The target is a thioesterase domain-containing protein from Halioxenophilus aromaticivorans: MVVGVVEDWFSEALNWSFQEMHLEHKLGVPTVSIECQFQSACRIGDTIDFSLTLAHLGNSSCTVHIVAQCQDRPVFDTKNILVLTELSAEALVSRPFPESYREKMKPYLEG

The starting binder is a 113-residue nanobody (VHH): QVQLVESGGGLVQPGRSLRLSCAASGYRFNFNRSAWYRQAPGKQRELVASITGPGRTNYADSVKGRFTISRDNGKNTVYLQMNSLKPEDTAVYYCNVNSKGYWGQGTQVTVSS

Predicted structure:
């Protein structure tokens, strides 16, 4: 659910699908830290609304803040730290976000 | 570049309805807060309605019960349904996202006999 929202954001908002990132650029965005507060549950068939913002945008990392609600009832609040990494055979090495994608991420920064 | 384009304004008689639309490129509305503001001549721009990423809505007291903000994620469009329009609703209406200064160019709404 949260992974799907992050994937949708990269594809739709950044125009940078995980498939393109992995296959064309040889990069990935593994999650290195997750903070999550579960607050309530939804019933099957209910619509869950997500918001996605960036709590932080660093050179090669970002903190994605996802809030989920069901009919205005809070469901969960998560902060996921992602790091752009090179998917080499030997080691994972962080890489700066390319400037074009970084510019697309900035509109989502909190505050 | 983020672009917001408002449409749906016009001249209408009191008591009638209008539906404003705001289409975005370079930003996806469903990931953050969006809002409609308005500015009448000689007045400061004021918040009319907002919708958060989770879908919570908020309205100025002067429009509660008459205006409805909504969002269509598939069309990346935010709407303002304005019912029971009054002359005091006359203003340029602006669409805004995330309060970082991304604004549309506005659409004029004039309510007059």
């Amino acid at each position: 659910m949260v992974v799907g929202v992050v994937e949708d954001w990269f594809s739709e908002a950044l125009n940078w699908s995980f498939q393109e990132m992995h296959l064309e650029h040889k990069l990935g965005v593994p999650t290195v830290s997750i903070e999550c507060q579960f607050q309530s549950a939804c019933r099957i068939g209910d619509t869950i609304d997500f918001s996605l913002t960036l709590a932080h945008l660093g050179n090669s990392s970002c903190t994605v803040h996802i809030v989920a609600q069901c009919q205005d009832r809070p469901v969960f609040d998560t902060k996921n730290i992602l790091v752009l990494t090179e998917l080499s055979a030997e080691a994972l090495v962080s890489r700066p976000f390319p400037e074009s994608y970084r510019e697309k991420m900035k509109p989502y920064l909190e505050g | 570049q983020v672009q917001l384009v408002e449409s749906g304004g016009g001249l209408v008689q009191p008591g009638r309805s209008l539906r404003l639309s705001c289409a975005a490129s370079g930003y996806r509305f469903n990931f953050n807060r969006s809002a409609w503001y308005r500015q009448a001549p000689g007045k400061q721009r004021e918040l009319v309605a907002s919708i958060t990423g989770p879908g919570r809505t908020n309205y100025a007291d002067s429009v509660k019960g008459r205006f409805t903000i909504s969002r269509d994620n598939g069309k990346n469009t935010v709407y303002l349904q304005m019912n029971s329009l009054k002359p005091e609703d006359t203003a340029v209406y602006y669409c805004n996202v995330n309060s970082k200064g991304y604004w549309g160019q506005g659409t004029q709404v004039t309510v007059s006999s």

The site spans a target helix bearing W9, E12 and A13, a strand from I48 to T53, and a C-terminal patch around P107 and Y108. Initially, binder F31 in CDR1 rests against target W9, L52 and Y108, while binder P54 in CDR2 meets target S51 and Q69. Numbering is sequential along each chain and follows no antibody scheme.

All structures and binding effects here are computed rather than measured. Each design applies swaps to the running best, which begins as the starting binder.

## Design 1: G53A/P54F

In CDR2, G53 only grazes target F50 and S51, and P54 lies against target S51 and Q69. With G53A/P54F installed, the nanobody is predicted to be a far superior binder, and it becomes the running best.

Both new residues contact target F50 and form backbone hydrogen bonds to D49, and F54 also reaches target M1 and I48. Binder F31, N32 and T52 gain contacts with the strand too. The pair probably seats CDR2 more closely while burying nonpolar surface, though neither swap can be credited alone.

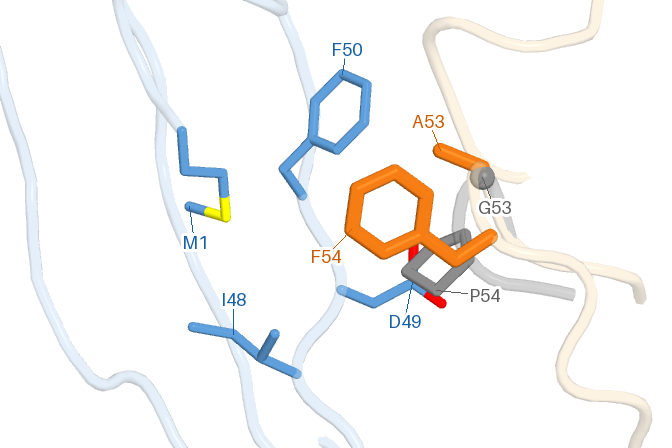
G53A/P54F, with the old binder laid onto the new pose, showing old side chains in gray, new ones in orange and target M1, I48, D49 and F50 in blue. Dashes in these pictures mark polar contacts in a single prediction; the text counts only contacts that most of the models share.

## Design 2: R28N/N98R

R28 in CDR1 touches target E12 and A13, and its backbone bonds to target Y108; N98 in CDR3 has no steady partner. Variant R28N/N98R is predicted to lower affinity and is set aside.

N28 keeps the same partners, and R98 bonds to the backbone of target P107 and L109. However, binder A53 and F54 lose their backbone bonds to target D49, which may outweigh that gain.

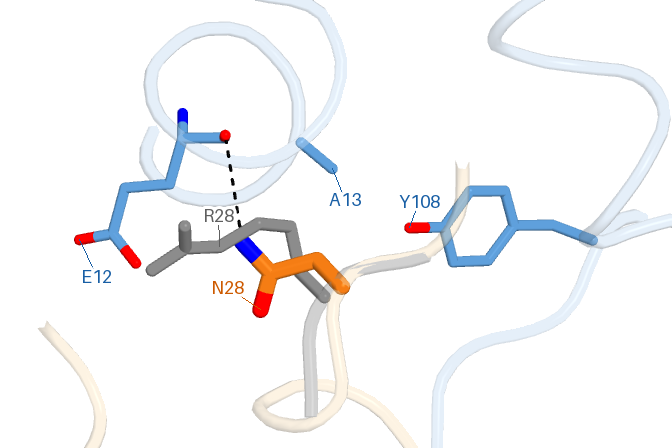
R28N beside target E12, A13 and Y108.

## Design 3: N30R/T52M/N98R

N30 in CDR1 hydrogen-bonds to target E12, T52 in CDR2 bonds to target D49, and N98 is unengaged. For the binder carrying N30R/T52M/N98R, modelled association is disfavored relative to the running best, which stays.

R30 forms salt bridges with target D8 and E12, and R98 bonds to the backbone of target L109. M52 has no steady contact, and binder F31, N32 and A53 lose strand contacts. The added charge pairs apparently fail to repay a looser hold on the strand.

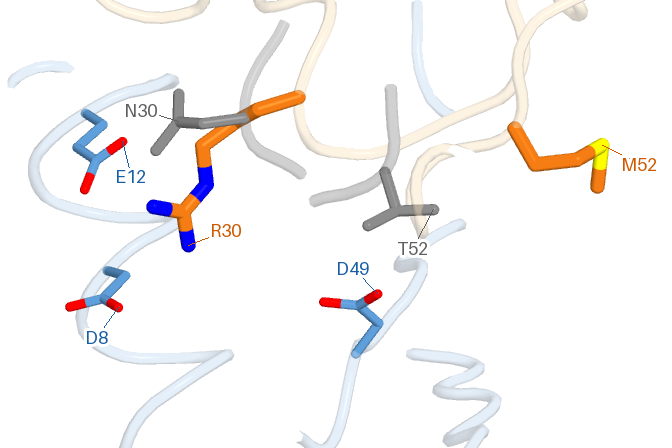
N30R/T52M with target D8, E12 and D49.

## Design 4: N32Q/A53I

N32 in CDR1 touches target S51 and bonds to the L52 backbone, while A53 engages target D49 and F50. When N32Q/A53I is tried, predicted binding drops sharply, and neither swap is kept.

The complex cannot be modelled confidently, so its contacts are unknown. Both side chains grow, and they may crowd the strand.

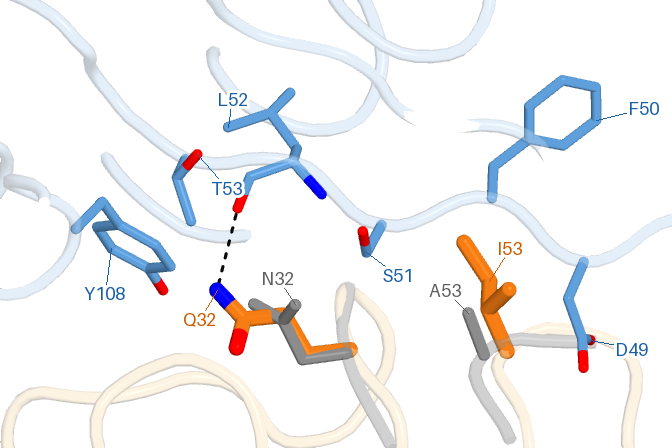
N32Q/A53I along target residues D49 to T53, with Y108.

## Design 5: R28A/N32L/R33Y

Within CDR1, R28 contacts target E12, A13 and Y108, N32 meets target S51 and L52, and R33 forms a salt bridge with target D72. With R28A/N32L/R33Y installed, the nanobody is expected to be a far inferior binder, so the running best stands.

No reliable placement emerges. Losing two positive charges and an amide plausibly undermines polar pairing, but the effects cannot be separated.

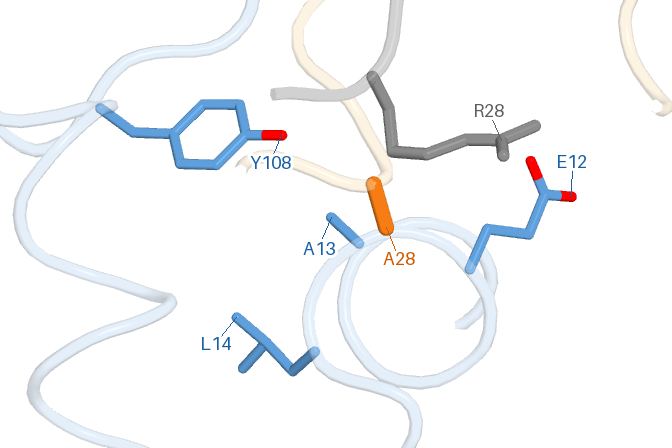
R28A laid onto the earlier pose, near target E12, A13, L14 and Y108.

## Design 6: N30R

This swap alone replaces the asparagine that hydrogen-bonds to target E12. Variant N30R is computed to be affinity-lowering and is discarded.

R30 again pairs with target D8 and E12, but the binder shifts. Its F31 gains target A13 and Y108 while losing F50, and its N32 leaves target S51 and L52. Accommodating the long arginine probably draws CDR1 away from the strand, which could also explain design 3.

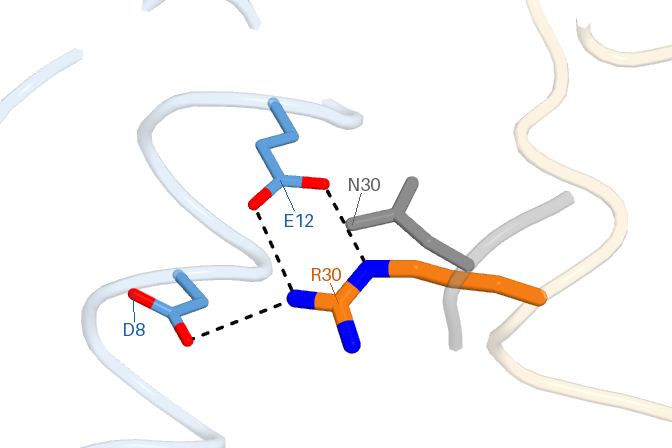
N30R with target D8 and E12.

## Design 7: Y27P/A53V

Y27 in CDR1 rests on target P107 and Y108, and A53 sits against target D49 and F50. For the binder carrying Y27P/A53V, predicted association is strongly disfavored relative to the running best, and both swaps are dropped.

The binding geometry is uncertain. Proline removes an aromatic ring and constrains the backbone, while branched valine may crowd the strand; either could be responsible.

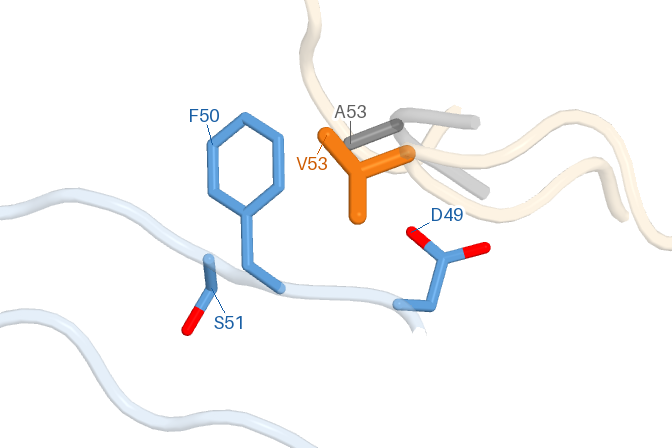
A53V laid onto the earlier pose, beside target D49, F50 and S51.

## Design 8: F31N/F54V

F31 nestles among target D8, W9, E12, F50 and L52, pairing backbones with L52. F54 covers target M1 and I48 to F50. When F31N/F54V is tried, modelled binding falls steeply, and the running best is unchanged.

There is no dependable pose to inspect. Small, polar asparagine likely suits the largely hydrophobic pocket poorly, although valine may contribute.

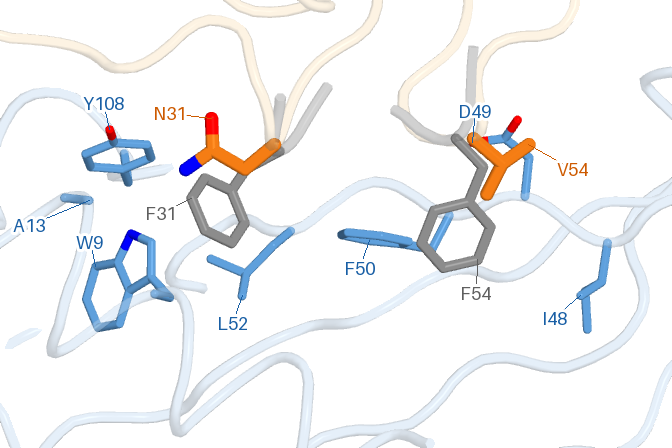
F31N/F54V laid onto the earlier pose, among target residues including W9, I48, F50 and L52.

## Design 9: N32D/T52M/N98R

N32 contacts target S51 and L52, T52 bonds to target D49, and N98 lacks a steady contact. With N32D/T52M/N98R installed, the nanobody is predicted to be a superior binder and becomes the running best.

D32 and M52 lose their predecessors' hydrogen bonds but still touch target S51 and D49, respectively; R98 only brushes target S51. Elsewhere, binder G55 and R56 gain backbone bonds to target D49, and binder K100 meets target P107. Better seating of CDR2 may explain the gain. T52M/N98R also appears in design 3, so the accompanying swap evidently matters.

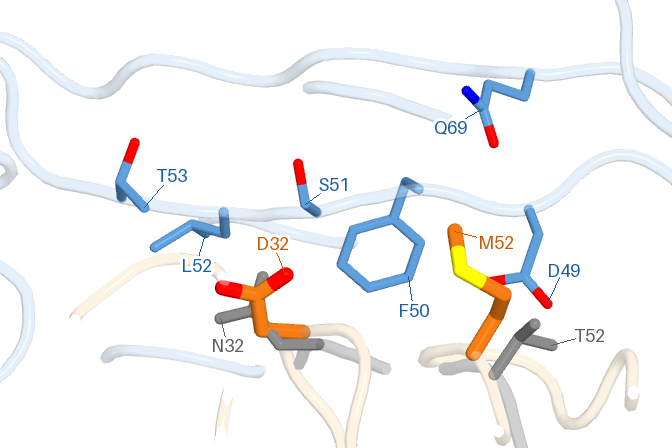
N32D/T52M beside target D49 to T53 and Q69.

## Design 10: K100N/G101K

In CDR3, K100 touches target P107 and L109 and bonds to the L109 backbone, while G101 has no stable contact. Variant K100N/G101K is predicted to enhance affinity and is carried forward.

N100 has no steady partner, and K101 merely skims target L109 and G111. Binder R98, however, now touches target T53 and bonds to the backbone of P107 and Y108. The benefit seems indirect, perhaps from a loop arrangement that presents arginine to backbone carbonyls.

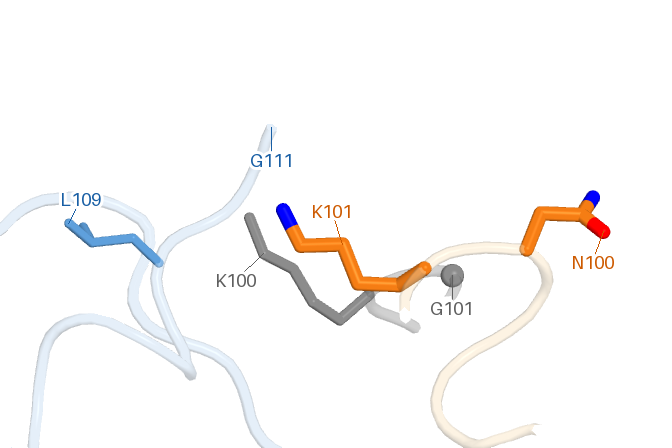
K100N/G101K near target L109 and G111, with the old binder laid onto the new pose.

## Design 11: F29L

F29 in CDR1 makes no lasting target contact. For the binder carrying F29L, computed association is favored over the running best, which it replaces.

L29 is similarly unengaged. Binder F31 gains target V5, while binder R98 loses target T53. These contacts do not clearly explain the result, though the smaller side chain may let CDR1 settle differently.

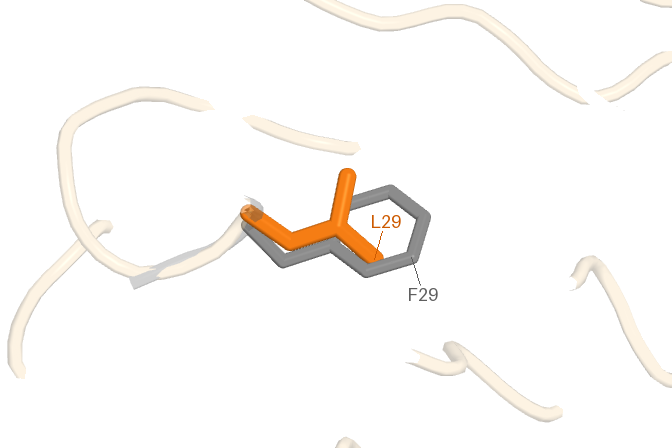
F29L, with no target residue close enough to be drawn.

## Design 12: F54I/R98I/K101Y

F54 contacts target M1, D49 and F50, R98 now bonds to the backbone of target P107 and L109, and K101 grazes target L109 and G111. When F54I/R98I/K101Y is tried, predicted binding drops greatly, so no swap is retained.

The pose is unresolved. Isoleucine cannot reproduce arginine's side-chain hydrogen bonds, one possible cause among the three changes.

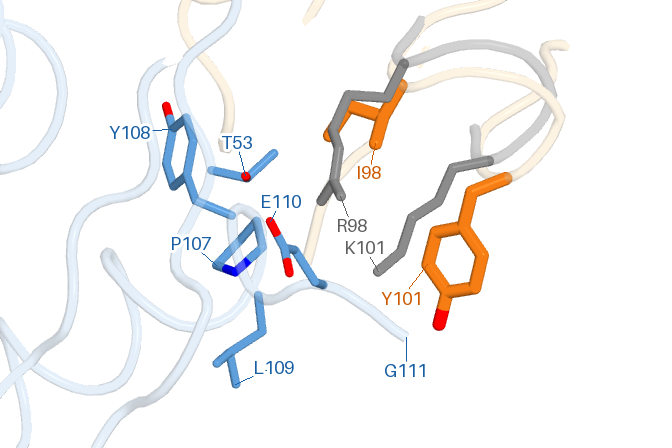
R98I/K101Y laid onto the earlier pose, near target T53 and P107 to G111.

## Design 13: A53R/R56Q/K101F

A53 adjoins target D49 and F50, and K101 lightly meets the target's C-terminus. R56 in CDR2 bonds to target D49 and Q71 and forms a salt bridge with D72. With A53R/R56Q/K101F installed, the nanobody is expected to be a much inferior binder, and the running best holds.

No trustworthy complex results. Arginine may be too bulky at binder position 53, and neutral glutamine cannot preserve the salt bridge.

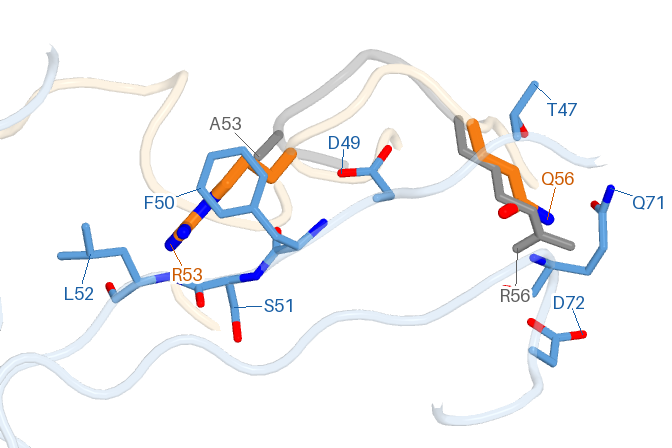
A53R/R56Q laid onto the earlier pose, with target residues including D49, F50, Q71 and D72.

## Design 14: R28Q/F31Y

R28 now forms a salt bridge with target E12, besides contacting A13 and Y108. F31 fills the pocket around target W9, F50 and L52. Variant R28Q/F31Y is predicted to lower affinity severely and is not kept.

The binder's placement is unreliable. Burying tyrosine's hydroxyl could be costly, as could losing the salt bridge.

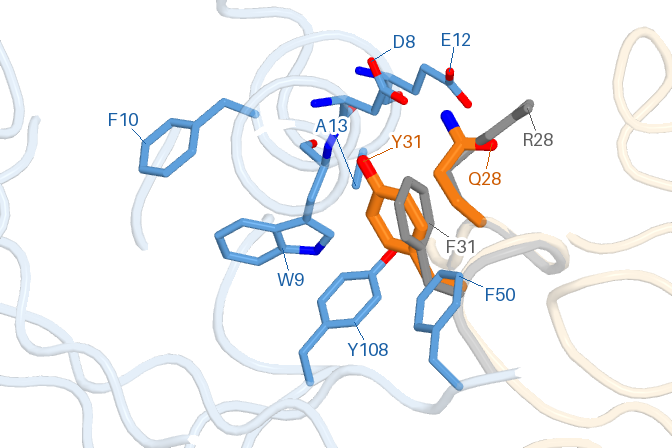
R28Q/F31Y laid onto the earlier pose, among target residues including D8, W9, E12 and F50.

## Design 15: Y27R

Y27 lays its ring against target P107 and Y108. For the binder carrying Y27R, modelled association is heavily disfavored relative to the running best, so tyrosine stays.

Although no credible pose is available, this loss belongs to a single swap. A flat aromatic side chain probably suits the target's proline and tyrosine rings better than flexible, charged arginine, consistent with design 7.

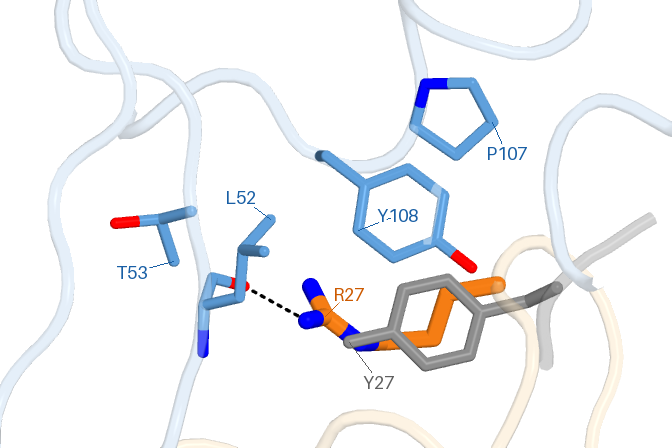
Y27R with target L52, T53, P107 and Y108.

## Design 16: F54K

F54 touches target M1, D49 and F50, with a backbone bond to D49. When F54K is tried, predicted binding holds about steady, and the running best keeps phenylalanine.

K54 loses target M1 but preserves the backbone bond and the contacts with target D49 and F50. Binder R28 loses its salt bridge, and binder R56 its bond to the target Q71 backbone. Lysine's aliphatic stem may substitute for the ring. Whether branched valine or isoleucine could do so is unclear, since both came with other swaps.

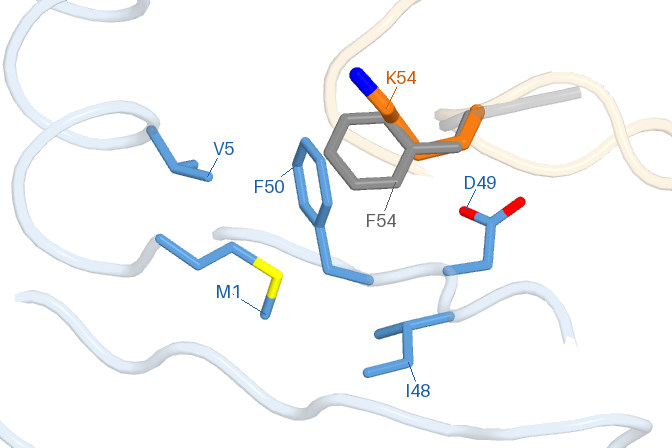
F54K beside target M1, V5, I48, D49 and F50.

## The final design

The overall best is design 11, which carries F29L/N32D/T52M/G53A/P54F/N98R/K100N/G101K. It is predicted to bind far better than the start, and its interface is modelled with confidence.

Its sequence is: QVQLVESGGGLVQPGRSLRLSCAASGYRLNFDRSAWYRQAPGKQRELVASIMAFGRTNYADSVKGRFTISRDNGKNTVYLQMNSLKPEDTAVYYCNVRSNKYWGQGTQVTVSS

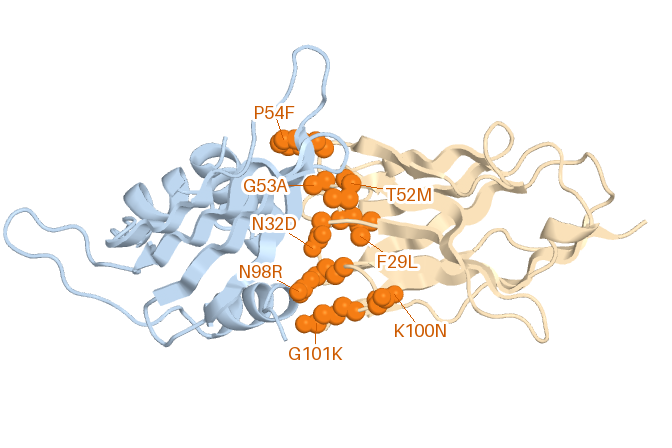
The whole final complex, with the target in pale blue, the binder in pale orange and side chains that differ from the start as orange spheres.

The predictions favor a binder with two aromatic anchors in CDR1: Y27 against target P107 and Y108, and F31 between the target's helix and strand. The evidence for Y27 is more direct, because F31 is never changed alone. Nearby, they favor leucine over phenylalanine at binder position 29 and asparagine over arginine at 30, with R28 paired to target E12 and a short polar residue at binder position 32.

In CDR2, they favor a backbone that hydrogen-bonds to target D49 from binder positions 53 to 56. That arrangement goes with small alanine at 53, phenylalanine or lysine at 54 against target F50, and arginine at 56 reaching target Q71 and D72. In CDR3, R98 appears useful for bonding to the target's C-terminal backbone when the surrounding loops accommodate it.

The predictions argue against replacing the aromatic anchors, enlarging binder position 53 (tested only alongside other swaps), or adding salt bridges and hydrogen bonds at the expense of the hold on the target strand.